Researcher: A tyrosine on a helix near the N terminus stands out at this site, with both CDR1 and CDR3 of our nanobody reaching it. The target is large ribosomal subunit protein uL23 from an unclassified Maricaulis.

Target: MSVAARHYDVILSPVFTEKSTLLEEGKNAFYVPVSATKKEIKEAVEAIWAHEKKTVVAVNTIKIHGKVKRFRGMLGKRNDQKKAIVTFEDGKSLDLTGDF

Starting nanobody: DVQLVESGGGLVQPGGSLRLSCAASGRSIRYAVNGWFRQAPGKEREFVVAINPKGKTKDAVSLEGRFTISRDNAKNTVYLQINSLRPEDTAVYYCASILFYTGRSPDPEEVYDYWGQGTLVTVSS

Modeller: That is the target's Y8. Numbering runs sequentially along each chain, with no antibody scheme, and both chains have an F100. All structures and binding changes here are computed, not measured. Each candidate carries mutations in the binder and is compared with the incumbent, the best design so far.

Researcher: If we make R104H, do we lose affinity?

Modeller: Yes, predicted affinity falls. Histidine keeps this CDR3 position's contact with target H51, but binder L99 and D113 stop packing against Y8, and binder Y31 leaves target P14. Those losses may outweigh a new hydrogen bond from binder T102 to target E52.

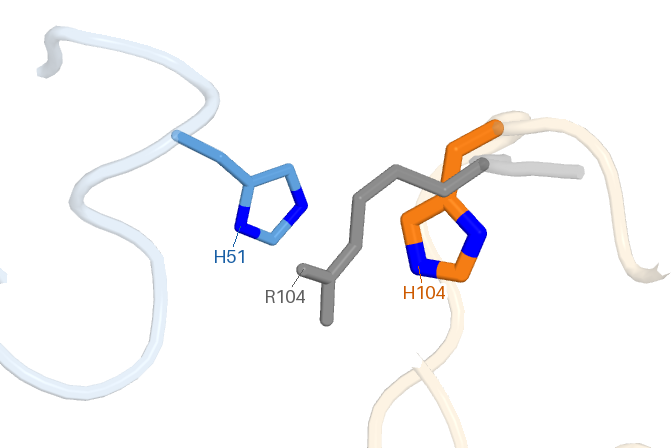
R104H beside target H51, with the old side chain gray, the new one orange and target residues blue. Dashes in these pictures mark polar contacts in a single prediction; the description keeps to bonds found in a majority of the models.

Researcher: Is G103S/Y114T enhancing, neutral or detrimental?

Modeller: Strongly detrimental, as predicted. In CDR3, G103 has no steady contact and Y114 only grazes target Y8, yet the mutant cannot be placed reliably. The loop may need glycine's flexibility or tyrosine's bulk.

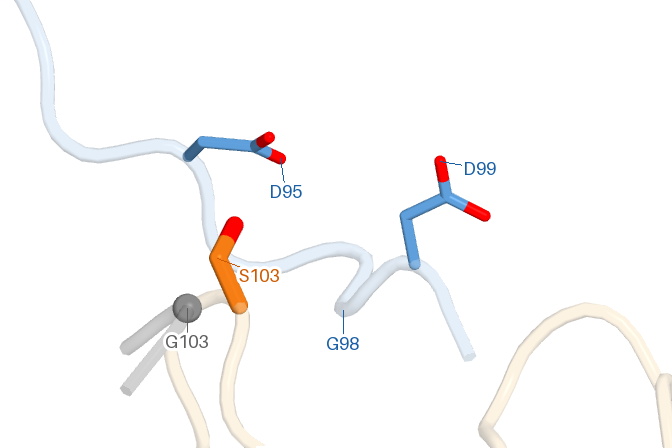
G103S with target D95, G98 and D99.

Researcher: What's the binding verdict on K54F?

Modeller: Unfavorable, with weaker predicted binding. The CDR2 lysine rests against target T97, and phenylalanine adds F16, L96 and G98. However, binder R27 loses its hydrogen bond to the target's I11 backbone, so the extra packing may come at CDR1's expense.

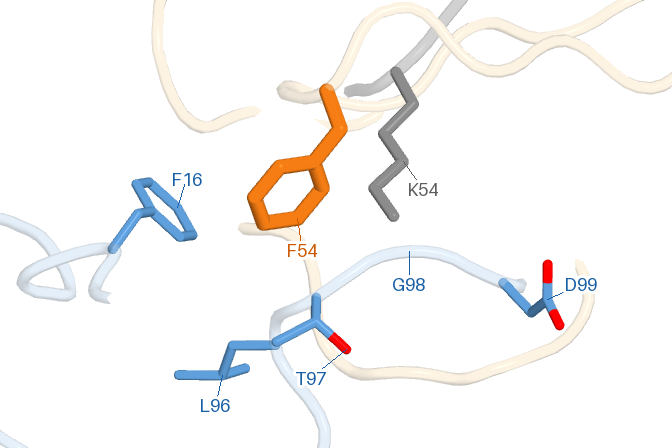
K54F with target F16, L96, T97, G98 and D99.

Researcher: What happens to binding with V33I/I51V?

Modeller: It is predicted to deteriorate, and the binder's placement becomes uncertain. V33 in CDR1 lies against the target's F100, which I51 in CDR2 just brushes. Even conservative swaps may upset the fit around that ring.

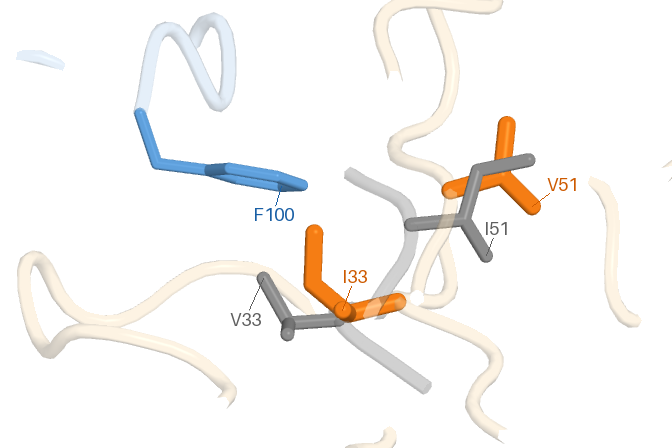
V33I/I51V around target F100.

Researcher: Would you expect R30S/D113T to loosen the hold?

Modeller: No, the predicted hold tightens, making this the incumbent. Position 30 in CDR1 has no steady contact either way. In CDR3, D113 hydrogen-bonds to target Y8, whereas threonine bonds to the V3 backbone and nestles against A5 and Y8. Its hydroxyl and methyl seem suited to that mixed surface, though neither mutation is isolated. Binder E110 also reaches target M1, while some CDR1 and CDR2 contacts lapse.

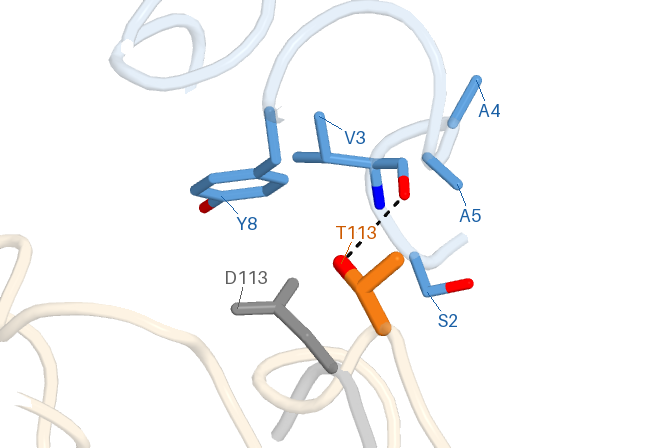
D113T with target S2, V3, A4, A5 and Y8.

Researcher: Does adding E110D cost affinity?

Modeller: No, we gain predicted affinity, and the mutation is carried forward. Both acids at this CDR3 position touch target M1, so the contacts don't explain it. Perhaps the shorter side chain holds its charge more steadily near the N terminus.

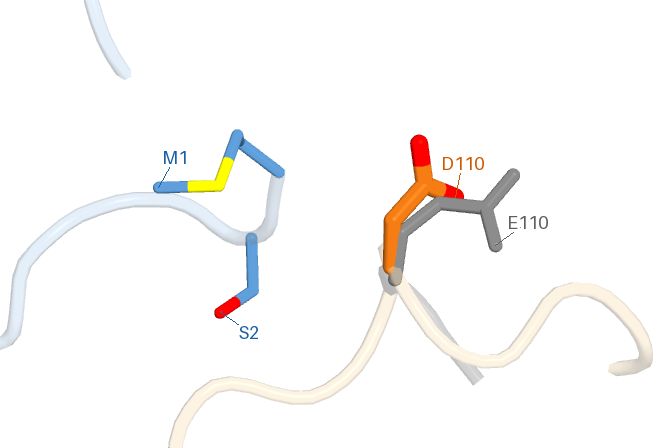
E110D beside target M1 and S2.

Researcher: How would you classify F100E/R104N?

Modeller: As severely detrimental in the prediction, with no dependable bound arrangement. The binder's F100 sits among target Y8, I11, L12, S13, P14 and W49, and R104 touches H51. Burying a charge in that largely nonpolar pocket is the likely problem, though R104N may contribute.

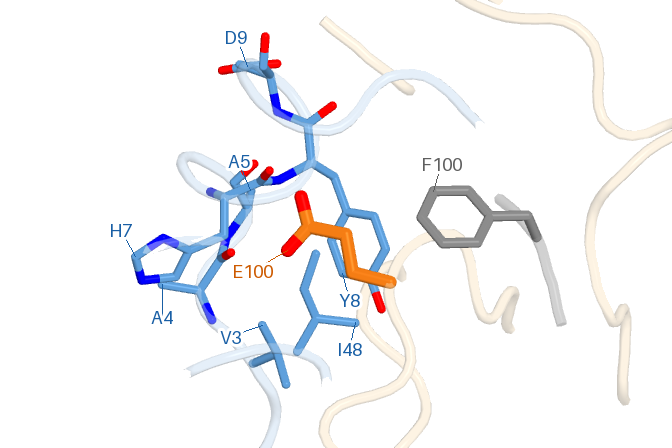
Binder F100E laid onto the earlier design's pose, with target V3, A4, A5, H7, Y8, D9 and I48.

Researcher: Your verdict on D107R/T113L?

Modeller: Unfavorable: modelled binding weakens. Position 107 in CDR3 makes no steady contact before or after. Leucine still touches target A5 and Y8 but has no hydroxyl for the V3 backbone, and binder Y114 loses A5. Packing alone may be insufficient at 113.

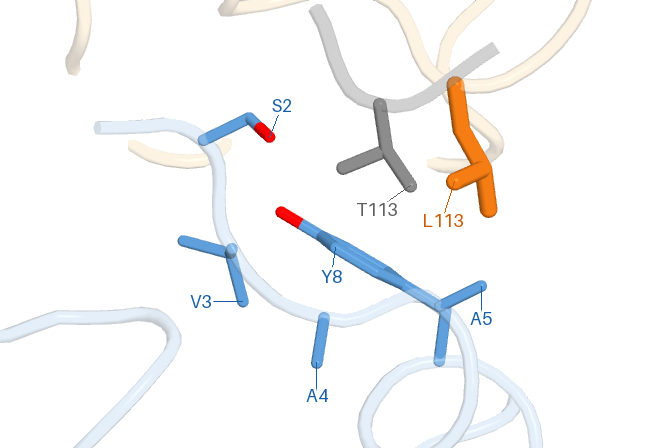
T113L with target S2, V3, A4, A5 and Y8.

Researcher: What happens when the binder carries Y101N/D110L?

Modeller: Predicted binding deteriorates sharply. Y101 in CDR3 covers target L96, G98 and F100, while asparagine offers hydrogen bonds to the G98 and D99 backbone instead. L110 trades contact with target M1 for a backbone bond to S2, and binder T102 loses its bond to target W49. The new bonds apparently cannot replace what is lost.

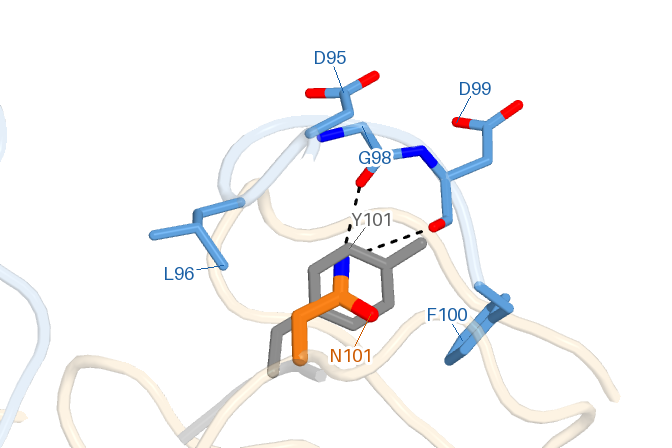
Y101N with target D95, L96, G98, D99 and F100.

Researcher: Should I98F/Y114S loosen the hold?

Modeller: Yes, greatly, in the prediction. Phenylalanine touches target Y8 as the CDR3 isoleucine does, but S114 leaves A5. Binder T113 loses V3 and A5, and R27 loses its bond to the Y8 backbone. Either crowding at 98 or the missing ring at 114 could be responsible.

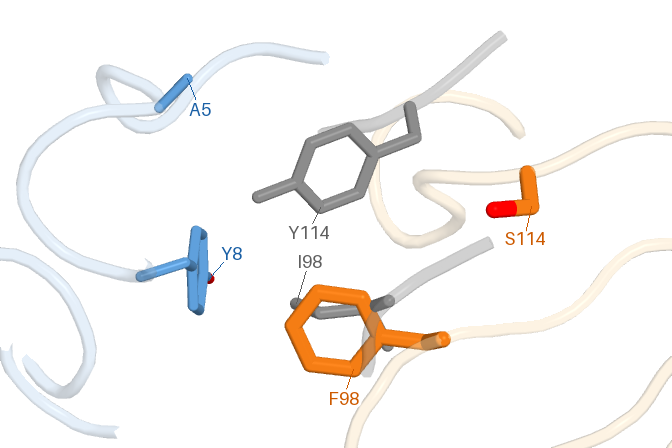
I98F/Y114S with target A5 and Y8.

Researcher: Do we lose affinity with N52Y/Y114S?

Modeller: Yes, computed affinity drops, and the binder shifts. Position 52 in CDR2 moves from the target's F100 to G98, and binder V33 and K58 leave that ring too. S114 again gives up target A5. New contacts from binder P53 to target F16 and T97 evidently don't compensate.

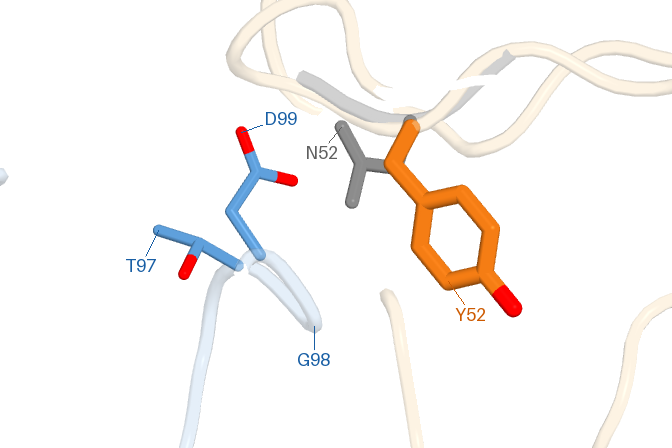
N52Y with target T97, G98 and D99, the old binder laid onto the new pose.

Researcher: Enhancing, neutral or detrimental for Y101R/T113M?

Modeller: Detrimental to predicted binding. Arginine keeps tyrosine's partners and adds hydrogen bonds to the backbone of target D95, D99 and F100. But binder T102 loses target I48 and W49, and methionine, though it reaches A4, forfeits the V3 bond. Those losses may matter more.

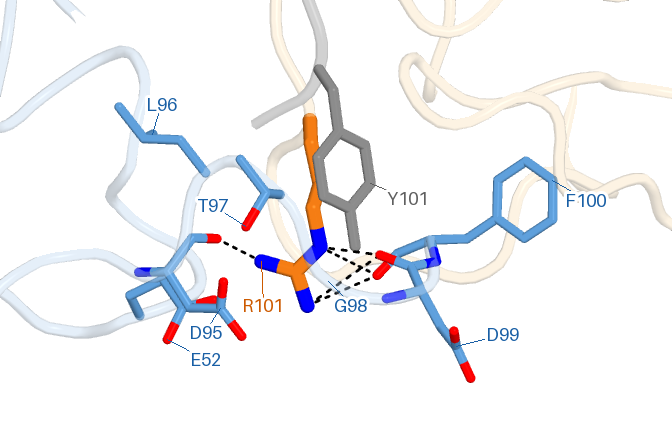
Y101R with target E52, D95, L96, T97, G98, D99 and F100.

Researcher: What's the verdict on T102N?

Modeller: Indifferent, with no real predicted change, so the incumbent stays. Threonine leans on target I48 and W49 and bonds through its backbone to W49 and H51, whereas asparagine only skims that helix. Added contacts from binder R27 and Y31 to target I11, L12 and P14 may offset this.

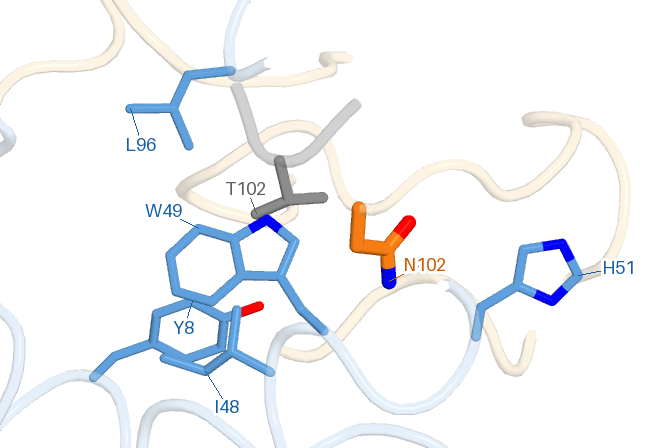
T102N with target Y8, I48, W49, H51 and L96.

Researcher: What does I98L/Y114R do to binding?

Modeller: It is expected to deteriorate badly. Leucine preserves contact with target Y8, but arginine leaves A5, and binder T113 again loses V3 and A5. This suggests that the Y114 ring supports its neighbor, although it is never changed alone.

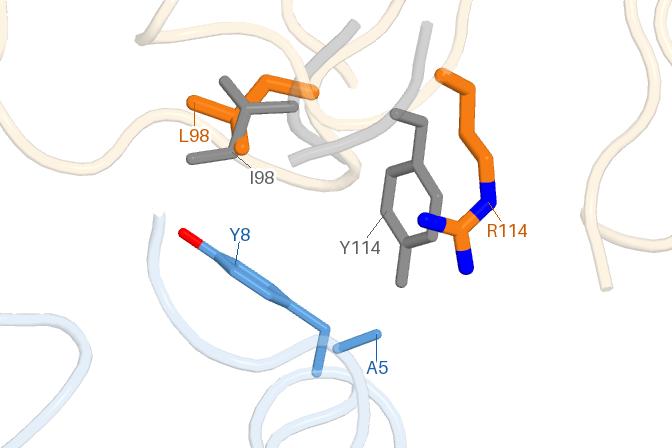
I98L/Y114R with target A5 and Y8.

Researcher: Would A50P/Y112L loosen the hold?

Modeller: Yes, the predicted hold is far looser, with no trustworthy placement. A50 in CDR2 and Y112 in CDR3 only graze the target's F100 and S2, respectively. Proline's backbone constraint or the lost ring may disturb the binder's own shape.

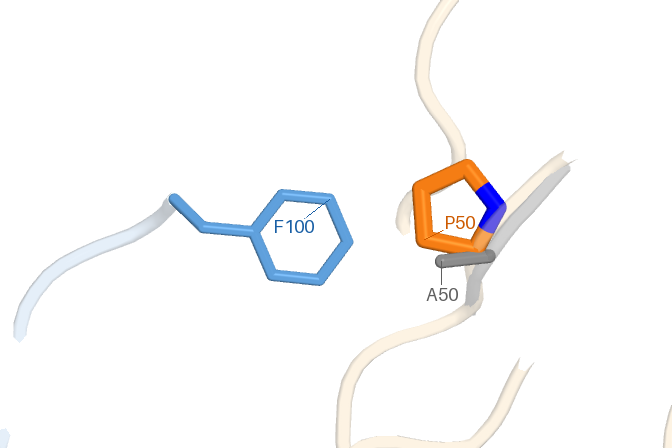
A50P laid onto the earlier design's pose, beside target F100.

Researcher: If we make I98N/T102N, does affinity fall?

Modeller: No, predicted affinity rises, giving a new incumbent. Position 98 exchanges packing against target Y8 for a hydrogen bond to it from the binder's backbone. N102 bonds to the target's I48 backbone and touches W49. Since T102N alone is neutral and brings the same CDR1 gains, I98N seems to make the difference, possibly only in this pairing.

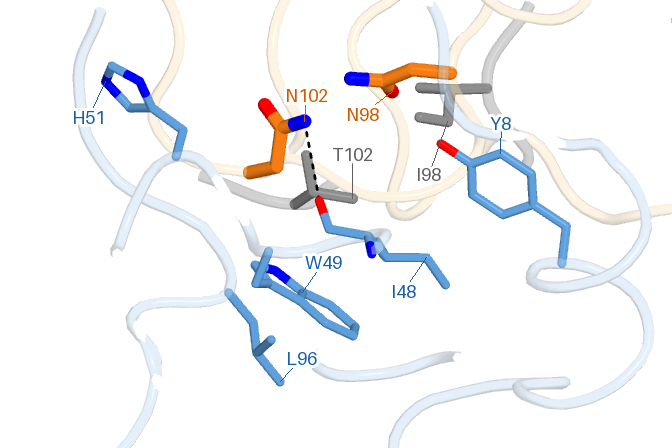
I98N/T102N with target Y8, I48, W49, H51 and L96.

Researcher: Which design is best overall?

Modeller: That one, R30S/I98N/T102N/E110D/D113T. It has a confidently modelled interface and far better predicted binding than the start.

Final nanobody: DVQLVESGGGLVQPGGSLRLSCAASGRSISYAVNGWFRQAPGKEREFVVAINPKGKTKDAVSLEGRFTISRDNAKNTVYLQINSLRPEDTAVYYCASNLFYNGRSPDPEDVYTYWGQGTLVTVSS

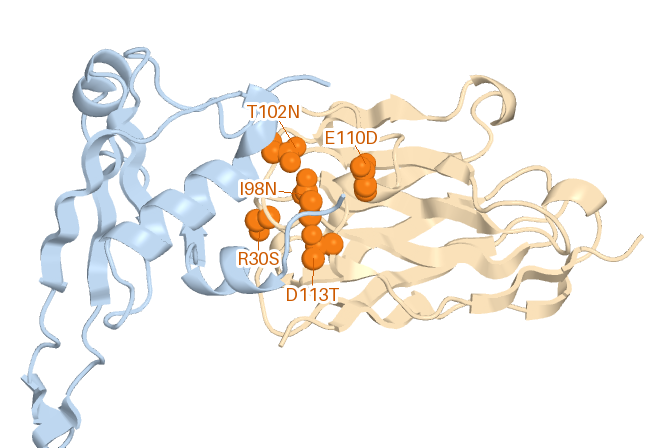
The final complex, target pale blue and binder pale orange, with side chains that differ from the start as orange spheres.

Researcher: So what does this target want from a binder?

Modeller: The predictions favor aromatic side chains at the center: binder F100 in the pocket lined by target Y8, I11, P14, I48 and W49, and Y101 against the target's C-terminal loop. Binder R27 supplies hydrogen bonds to the backbone of target Y8, I11 and L12, while V33, N52, K58 and P106 surround the target's F100.

Toward the target's N terminus, they favor a short acid at binder 110, a small hydrogen-bonding threonine at 113 and tyrosine at 114, along with paired asparagines at 98 and 102.

They argue against charge at binder 100, larger nonpolar residues at 113, replacing Y101 or Y114, and reshaping the residues around the target's F100, though those lessons rest on paired mutations. Extra contacts at one position are a poor guide when established ones disappear elsewhere.